Interviewer: This site is mostly loops, where charged side chains and exposed backbone lie beside hydrophobic patches, so a binder has to cover the greasy parts without leaving buried polar groups unpaired. The target is the protein with UniProt accession Q9LSS7.

Its sequence is: MGNTSDDDKILSYEDVVLRRSDLDILNGPIFLNDRVIEFYLSFLSTVHSSTTISLIPPSIAFWISNCPDTEYLKDFMKPLNLRDKDLLILPVNDNSNVEVAEGGLHWSLLVYYKEANTFVHHDSYMGVNRWSAKQLFKAVSPFVSNGDASYKECTDTPQQKNGYDCGVFLLATARVICEWFSSGGMKNRDELWFANVKETVPDLVNHLREEILALIKKLMSESVSK

The starting antibody Fv is: VH: QVQLQESGPGLVKPSQTLSLTCSFSGFSLSTSSVGVGWIRQPSGKGLEWLAYINWDKAKSYNPSLKSRLTISKDTSKNQVSLKITSVTAADTAVYFCARYSASTFDYWGQGTLVTVSS VL: DIQMTQSTSSLSASVGDRVTITCRASQRITTYLAWYQQKPGKAVKLLIYHASSLQSGVPSRFSGSGSGTDYTLTISSLQQEDFATYFCQQSYSEPHTFGQGTKLEIK

Computed backbone of the complex, before any changes:
Amino acid sequence: MGNTSDDDKILSYEDVVLRRSDLDILNGPIFLNDRVIEFYLSFLSTVHSSTTISLIPPSIAFWISNCPDTEYLKDFMKPLNLRDKDLLILPVNDNSNVEVAEGGLHWSLLVYYKEANTFVHHDSYMGVNRWSAKQLFKAVSPFVSNGDASYKECTDTPQQKNGYDCGVFLLATARVICEWFSSGGMKNRDELWFANVKETVPDLVNHLREEILALIKKLMSESVSK
Amino acid sequence: QVQLQESGPGLVKPSQTLSLTCSFSGFSLSTSSVGVGWIRQPSGKGLEWLAYINWDKAKSYNPSLKSRLTISKDTSKNQVSLKITSVTAADTAVYFCARYSASTFDYWGQGTLVTVSS
Amino acid sequence: DIQMTQSTSSLSASVGDRVTITCRASQRITTYLAWYQQKPGKAVKLLIYHASSLQSGVPSRFSGSGSGTDYTLTISSLQQEDFATYFCQQSYSEPHTFGQGTKLEIK
Repeated sequence: MGNTSDDDKILSYEDVVLRRSDLDILNGPIFLNDRVIEFYLSFLSTVHSSTTISLIPPSIAFWISNCPDTEYLKDFMKPLNLRDKDLLILPVNDNSNVEVAEGGLHWSLLVYYKEANTFVHHDSYMGVNRWSAKQLFKAVSPFVSNGDASYKECTDTPQQKNGYDCGVFLLATARVICEWFSSGGMKNRDELWFANVKETVPDLVNHLREEILALIKKLMSESVSK
Repeated sequence: QVQLQESGPGLVKPSQTLSLTCSFSGFSLSTSSVGVGWIRQPSGKGLEWLAYINWDKAKSYNPSLKSRLTISKDTSKNQVSLKITSVTAADTAVYFCARYSASTFDYWGQGTLVTVSS
Repeated sequence: DIQMTQSTSSLSASVGDRVTITCRASQRITTYLAWYQQKPGKAVKLLIYHASSLQSGVPSRFSGSGSGTDYTLTISSLQQEDFATYFCQQSYSEPHTFGQGTKLEIK
């Protein structure tokens, strides 16, 4: 008997190290952890290989929201080169303000689109991450727009039907937005990607865990060579 | 202003099919990412979720009653219907419809009493 | 199915009292819990979702807390209009089961 087998490394992909327990998370009705989120965001970055798209890892987004020192934040943000990006994908997590010993985890998505100079928040659970998303918006906005960007809650975001798929909604929404951007982007400032998200995300979330699991297995097979 | 109202037969004989209609206003299943569900409450007892239907036509039923339930919608009329087949006295309850969003019911109708009696 | 237990079926209190109603889930539901208020002759009203998030239009004297399996609804200063039955509901997985209710009676 040993917990060490659950911690075994199964894949290194870009800067993400996946472990056996991450496969169990994808197979079950379980919250997606930071590693699975980061892995798929890194994969989307590869698929939409563009110097103008940045998909921010969860740990980076968390640190940006909670950095207490403006000078450290400036030094941290500088190599990210966010002013040159046309699209930013930022995961939002609510764990920084838990008033009880162990509050629930909730994932949502904050997106910046430079052409509209607008941050948009997509929350699959009744906007519960609105405060966390606004904190992240305030922290990032000076580094993309001199602080004059608009903030918008997308009230038409598809809503989750259970308590464990918020990360799946985050990833599905991010994927649809990346596809929208890669297909040419803005046609209408008030519509952006909203119709695409509404039409596509509900079906995508039914299959995305299986899709990610198959992707990980494929990449594991490809990485066996020395 | 979101409002929902149930309508039903009041009295149904055993073995018959109970048909309920929820009429709603202040939102539309064609323009919102929400659904409508049905909950019932037998006299002096708790609440039992029955079914919901979502804006994207996804449906879900309480497994204990699934074989007897059919939910449907008419988006153009802002109506959702529930049918319960082969009713018995155990189906006597107040029936509520409610707007379904993110696994919660944020607006409810006032309920309609259905009695199953011969 | 996840069972929701409200151990107190009836509770009496006076206007101005602080009241706590409890709810226990048969497994972890990770704050996916809602609280509802039911009054005779009126539509059921959502009070709290996600264990602690206050629904728009609900007075600030209502608050929710808890995690894992144990959750509470608190009314900080009871008002006469708070006479009602209160239900919890887990929003974690289907079927979205309800507690059996706690009737709050005001002297």

How should we read its variants?

Designer: Every structure and outcome here is computed, and none is an experimental measurement. HC and LC mark the antibody's heavy and light chains, each numbered sequentially. Each trial is compared with the baseline, the best design so far.

Interviewer: LC Ser93, in CDR-L3, only grazes target Tyr164. What does LC Ser93Leu do?

Designer: It scores far below the starting design, which stays the baseline. No reliable binding arrangement emerges, so crowding by the larger leucine is only a guess.

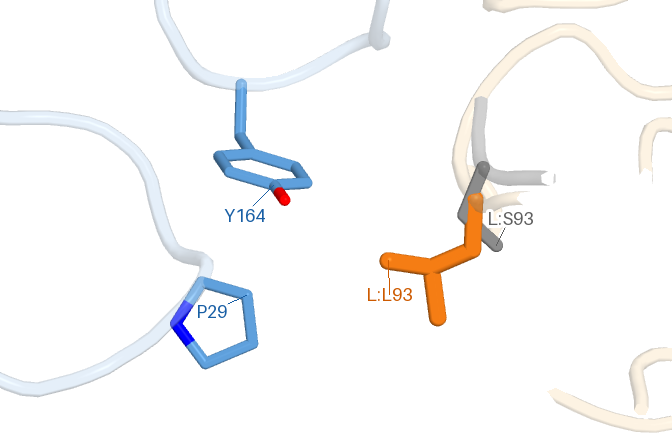
LC Ser93Leu is shown with the old side chain in gray, the new one in orange, and target Pro29 and Tyr164 in blue. Throughout, dashed lines are the polar contacts of just the one model drawn; the text counts only contacts that most of the models share.

Interviewer: HC Ser101, in CDR-H3, lightly brushes target Met126 and Gln159. How does HC Ser101Ala fare?

Designer: It ranks lower and is dropped. The antibody cannot be placed with confidence, leaving no contacts to explain why.

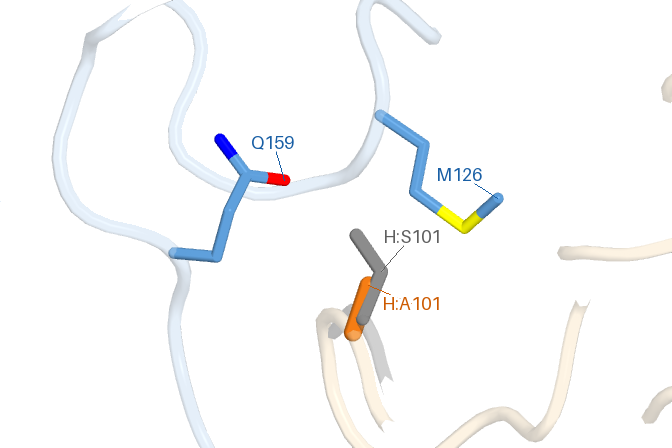
HC Ser101Ala is shown with target Met126 and Gln159.

Interviewer: And HC Ser101Pro, replacing that same serine?

Designer: It is predicted to bind far better and becomes the baseline. Proline rests against target Met126, and its backbone hydrogen-bonds to target Lys161, although HC Ser103 loses its bond to that lysine's backbone. The ring probably supplies nonpolar surface while holding the loop in a suitable shape.

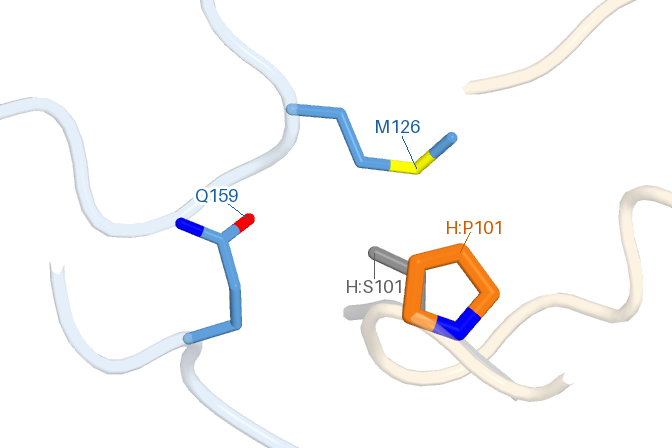
HC Ser101Pro is shown with target Met126 and Gln159.

Interviewer: HC Ala102, in CDR-H3, sits against target Tyr125 and Met126. LC Tyr92, in CDR-L3, covers target Gly163 and Tyr164, with a backbone-to-backbone hydrogen bond to the glycine. What about HC Ala102Thr with LC Tyr92Leu?

Designer: The pair is expected to hurt badly and is not kept. There is no trustworthy pose. Threonine may crowd a tight spot, or leucine may cover too little, but this trial cannot separate them.

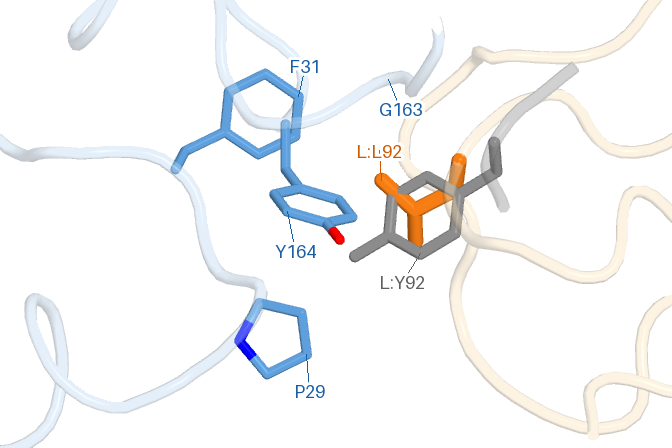
LC Tyr92Leu is shown with target Pro29, Phe31, Gly163 and Tyr164.

Interviewer: HC Tyr52, in CDR-H2, leans on target Lys161, while LC His96, in CDR-L3, hydrogen-bonds to that lysine's backbone. What happens with HC Tyr52Ile and LC His96Asn?

Designer: They score below the baseline, which stands. Isoleucine finds no lasting contact, and asparagine scarcely reaches the lysine. New hydrogen bonds elsewhere, including one from HC Asn54 to target Lys161, apparently do not compensate.

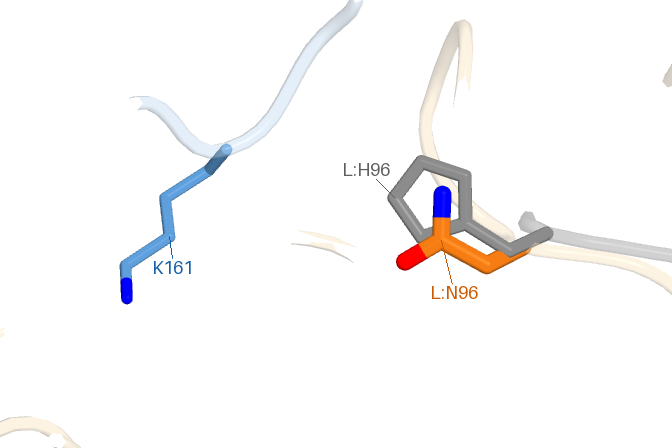
LC His96Asn is shown with target Lys161.

Interviewer: Suppose those same partners of target Lys161 change through HC Tyr52Gln and LC His96Trp?

Designer: That variant also ranks lower and is set aside. Glutamine makes no steady contact, and tryptophan lies against target Lys161 and Asn162 without the backbone hydrogen bond. Both pairs give up that bond and the tyrosine's packing, so either loss could matter.

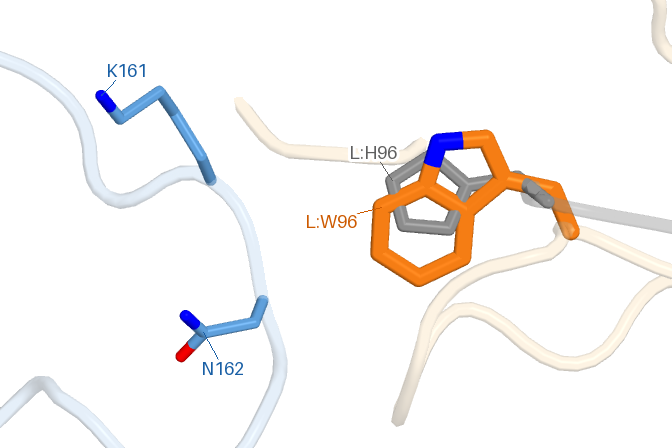
LC His96Trp is shown with target Lys161 and Asn162.

Interviewer: LC Thr31, in CDR-L1, has no consistent target contact, and LC His96 bonds to the backbone of target Lys161. How do LC Thr31His and LC His96Tyr fare together?

Designer: They score above the baseline, and both carry forward. The new histidine reaches target Leu105, while tyrosine preserves the backbone bond. Elsewhere, HC Trp55 regains contact with target Pro202, and HC Thr104 meets target Met126. Broader coverage may be the benefit, though this trial credits neither replacement alone.

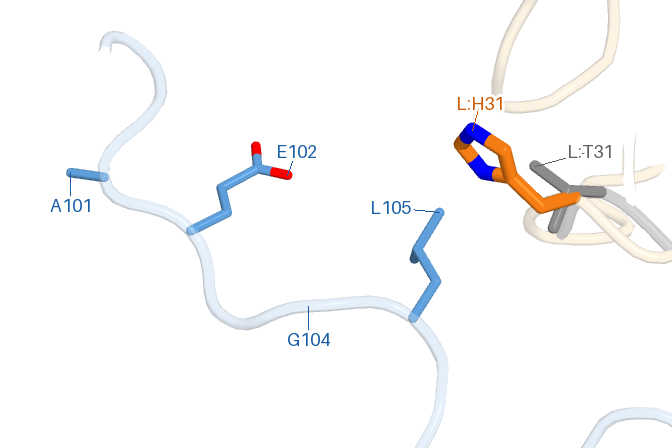
LC Thr31His is shown with target Ala101, Glu102, Gly104 and Leu105.

Interviewer: LC Ser91, in CDR-L3, hydrogen-bonds to target Tyr125. What does LC Ser91Ile do?

Designer: It is predicted to bind far worse, so serine stays. Isoleucine touches the tyrosine without the hydrogen bond, and HC Pro101 and HC Thr104 lose their packing against target Met126. A bulky hydrocarbon likely deprives the tyrosine of a polar partner and shifts the neighboring loop.

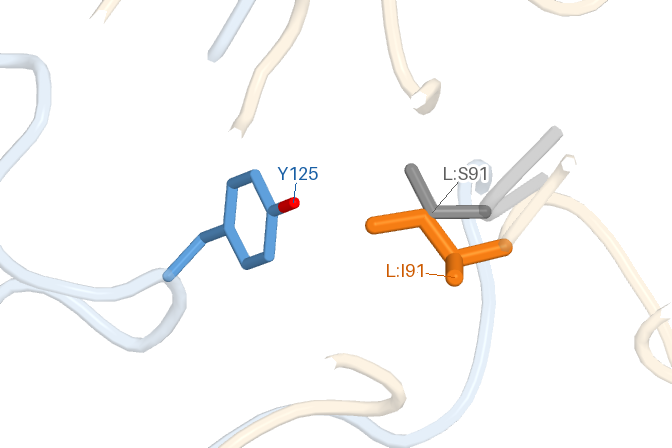
LC Ser91Ile is shown with target Tyr125.

Interviewer: What about LC Tyr92Leu alone, replacing the ring that covers target Gly163 and Tyr164?

Designer: It ranks far lower and is dropped. Leucine keeps the backbone bond and packing at target Gly163 but loses target Tyr164, while HC Ser33 loses its bonds to target Asp156. The broad aromatic side chain seems to seat the antibody in a way leucine cannot.

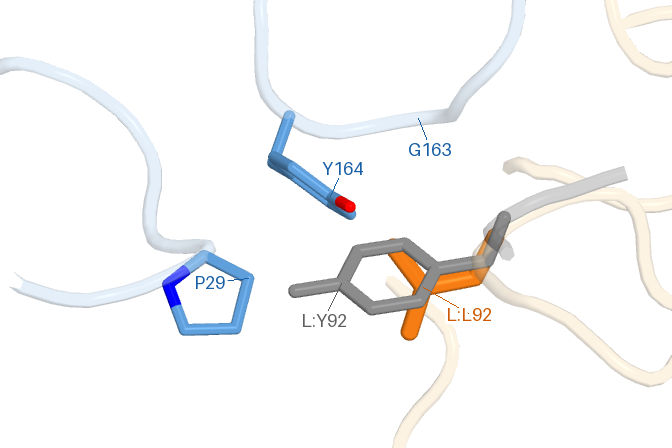
LC Tyr92Leu is shown with target Pro29, Gly163 and Tyr164.

Interviewer: LC Tyr96 bonds to the backbone of target Lys161. What if LC Tyr96His restores the starting residue?

Designer: That scores far below the baseline, so tyrosine remains. No dependable pose appears. With LC His31 still present, the comparison isolates tyrosine as important in this background. Its longer reach may help, but histidine makes the same bond in an earlier baseline, so the contacts do not settle the reason.

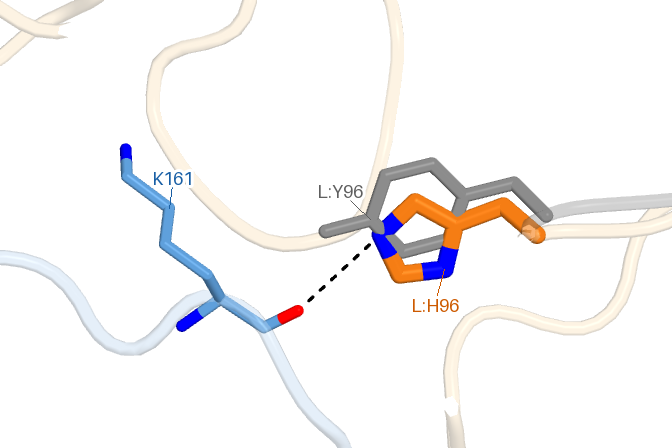
LC Tyr96His is shown with target Lys161.

Interviewer: LC His50, in CDR-L2, lies against target Tyr125 and Val128. How does LC His50Tyr compare?

Designer: It ranks higher and becomes the baseline. Tyrosine touches the same residues, and its larger ring plausibly covers this hydrophobic patch better. A salt bridge also appears between LC Arg28 and target Glu102, while LC Tyr49 loses a hydrogen bond to the backbone of target Met126.

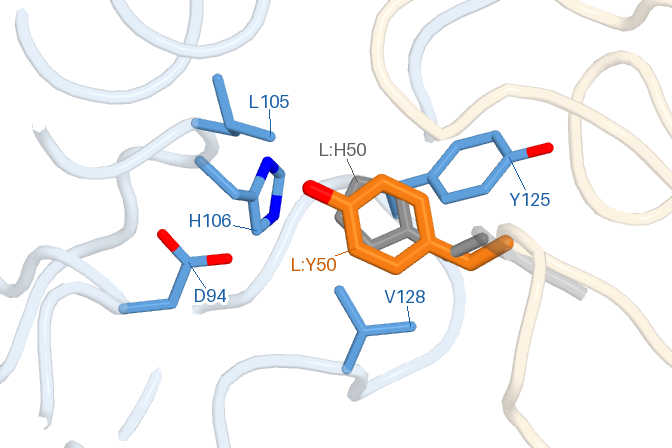
LC His50Tyr is shown with target Asp94, Leu105, His106, Tyr125 and Val128.

Interviewer: With LC Tyr50 now on target Tyr125 and Val128, what does LC Tyr50Gln do?

Designer: It is expected to hurt, and tyrosine is retained. Glutamine still meets both residues, but the salt bridge disappears and LC His31 leaves target Leu105. A flexible polar chain is probably a poorer match for this patch than a flat ring.

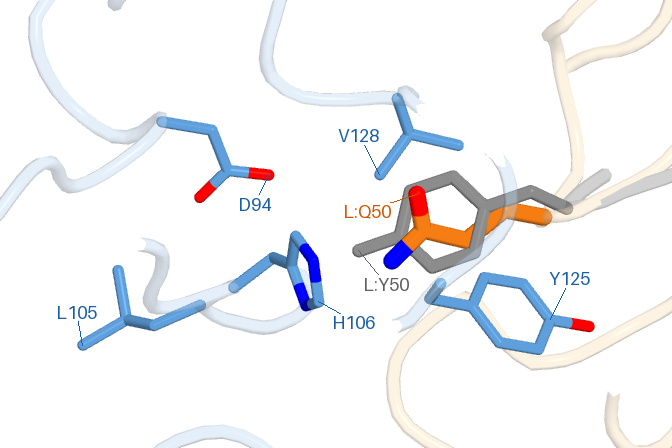
LC Tyr50Gln is shown with target Asp94, Leu105, His106, Tyr125 and Val128.

Interviewer: HC Tyr100, in CDR-H3, makes only glancing contact with target Lys161. What about HC Tyr100Val?

Designer: It ranks about level, leaving the baseline unchanged. Valine also just skims the lysine. Contacts elsewhere are gained and lost, and the ring seems to contribute little overall.

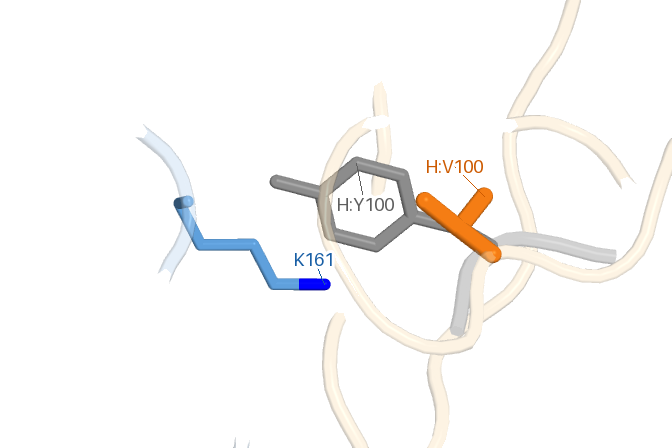
HC Tyr100Val is shown with target Lys161.

Interviewer: HC Trp55, in CDR-H2, rests on the target's helical residues Lys198 and Pro202. HC Thr104, in CDR-H3, hydrogen-bonds to target Tyr125. What comes of HC Trp55Glu with HC Thr104Met?

Designer: Predicted binding is about the same, and neither is kept. Glutamate hardly reaches target Lys198, while methionine settles against target Met126. The new packing may offset the losses, or both positions may be tolerant.

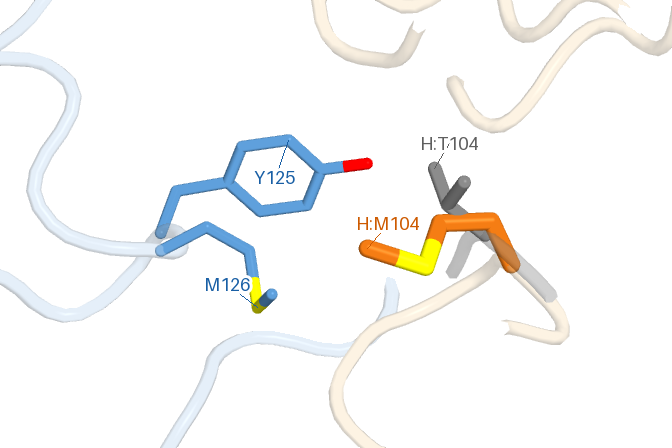
HC Thr104Met is shown with target Tyr125 and Met126.

Interviewer: Which design ranks highest overall?

Designer: The one carrying HC Ser101Pro, LC Thr31His, LC His50Tyr and LC His96Tyr. It scores far above the start, with a confidently modelled interface.

Its sequence is: VH: QVQLQESGPGLVKPSQTLSLTCSFSGFSLSTSSVGVGWIRQPSGKGLEWLAYINWDKAKSYNPSLKSRLTISKDTSKNQVSLKITSVTAADTAVYFCARYPASTFDYWGQGTLVTVSS VL: DIQMTQSTSSLSASVGDRVTITCRASQRITHYLAWYQQKPGKAVKLLIYYASSLQSGVPSRFSGSGSGTDYTLTISSLQQEDFATYFCQQSYSEPYTFGQGTKLEIK

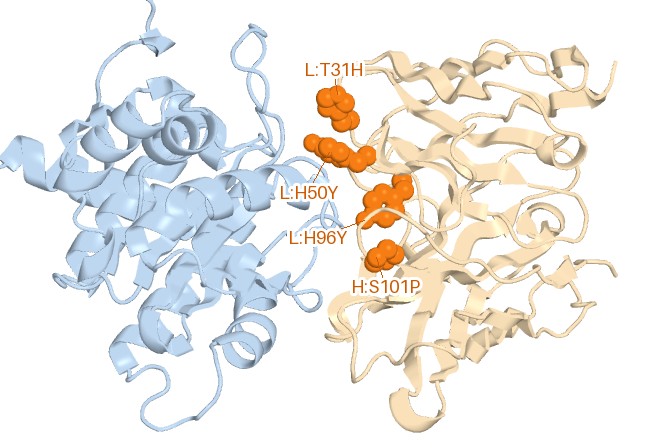
The whole final complex is shown with the target in pale blue, the binder in pale orange, and side chains that differ from the start as orange spheres.

Interviewer: What does this target want from a binder?

Designer: Around target Tyr125, Met126 and Val128, the predictions favor proline at HC 101, tyrosine at LC 50 and a small hydrogen-bonding serine at LC 91. HC Ala102, LC Tyr32 and LC Tyr49 add to that packing. Along the target loop from Lys161 to Tyr164, they favor tyrosines at LC 92 for coverage and LC 96 for reaching the backbone. HC Tyr52 and LC His31 also make contact, but their separate value is unresolved, while HC 100 accepts valine as well as tyrosine.

The predictions disfavor bulky aliphatic replacements at LC 91 through 93, glutamine at LC 50, alanine at HC 101 and a return to histidine at LC 96. They appear to reward hydrophobic surface where its shape fits and nearby polar groups keep their partners.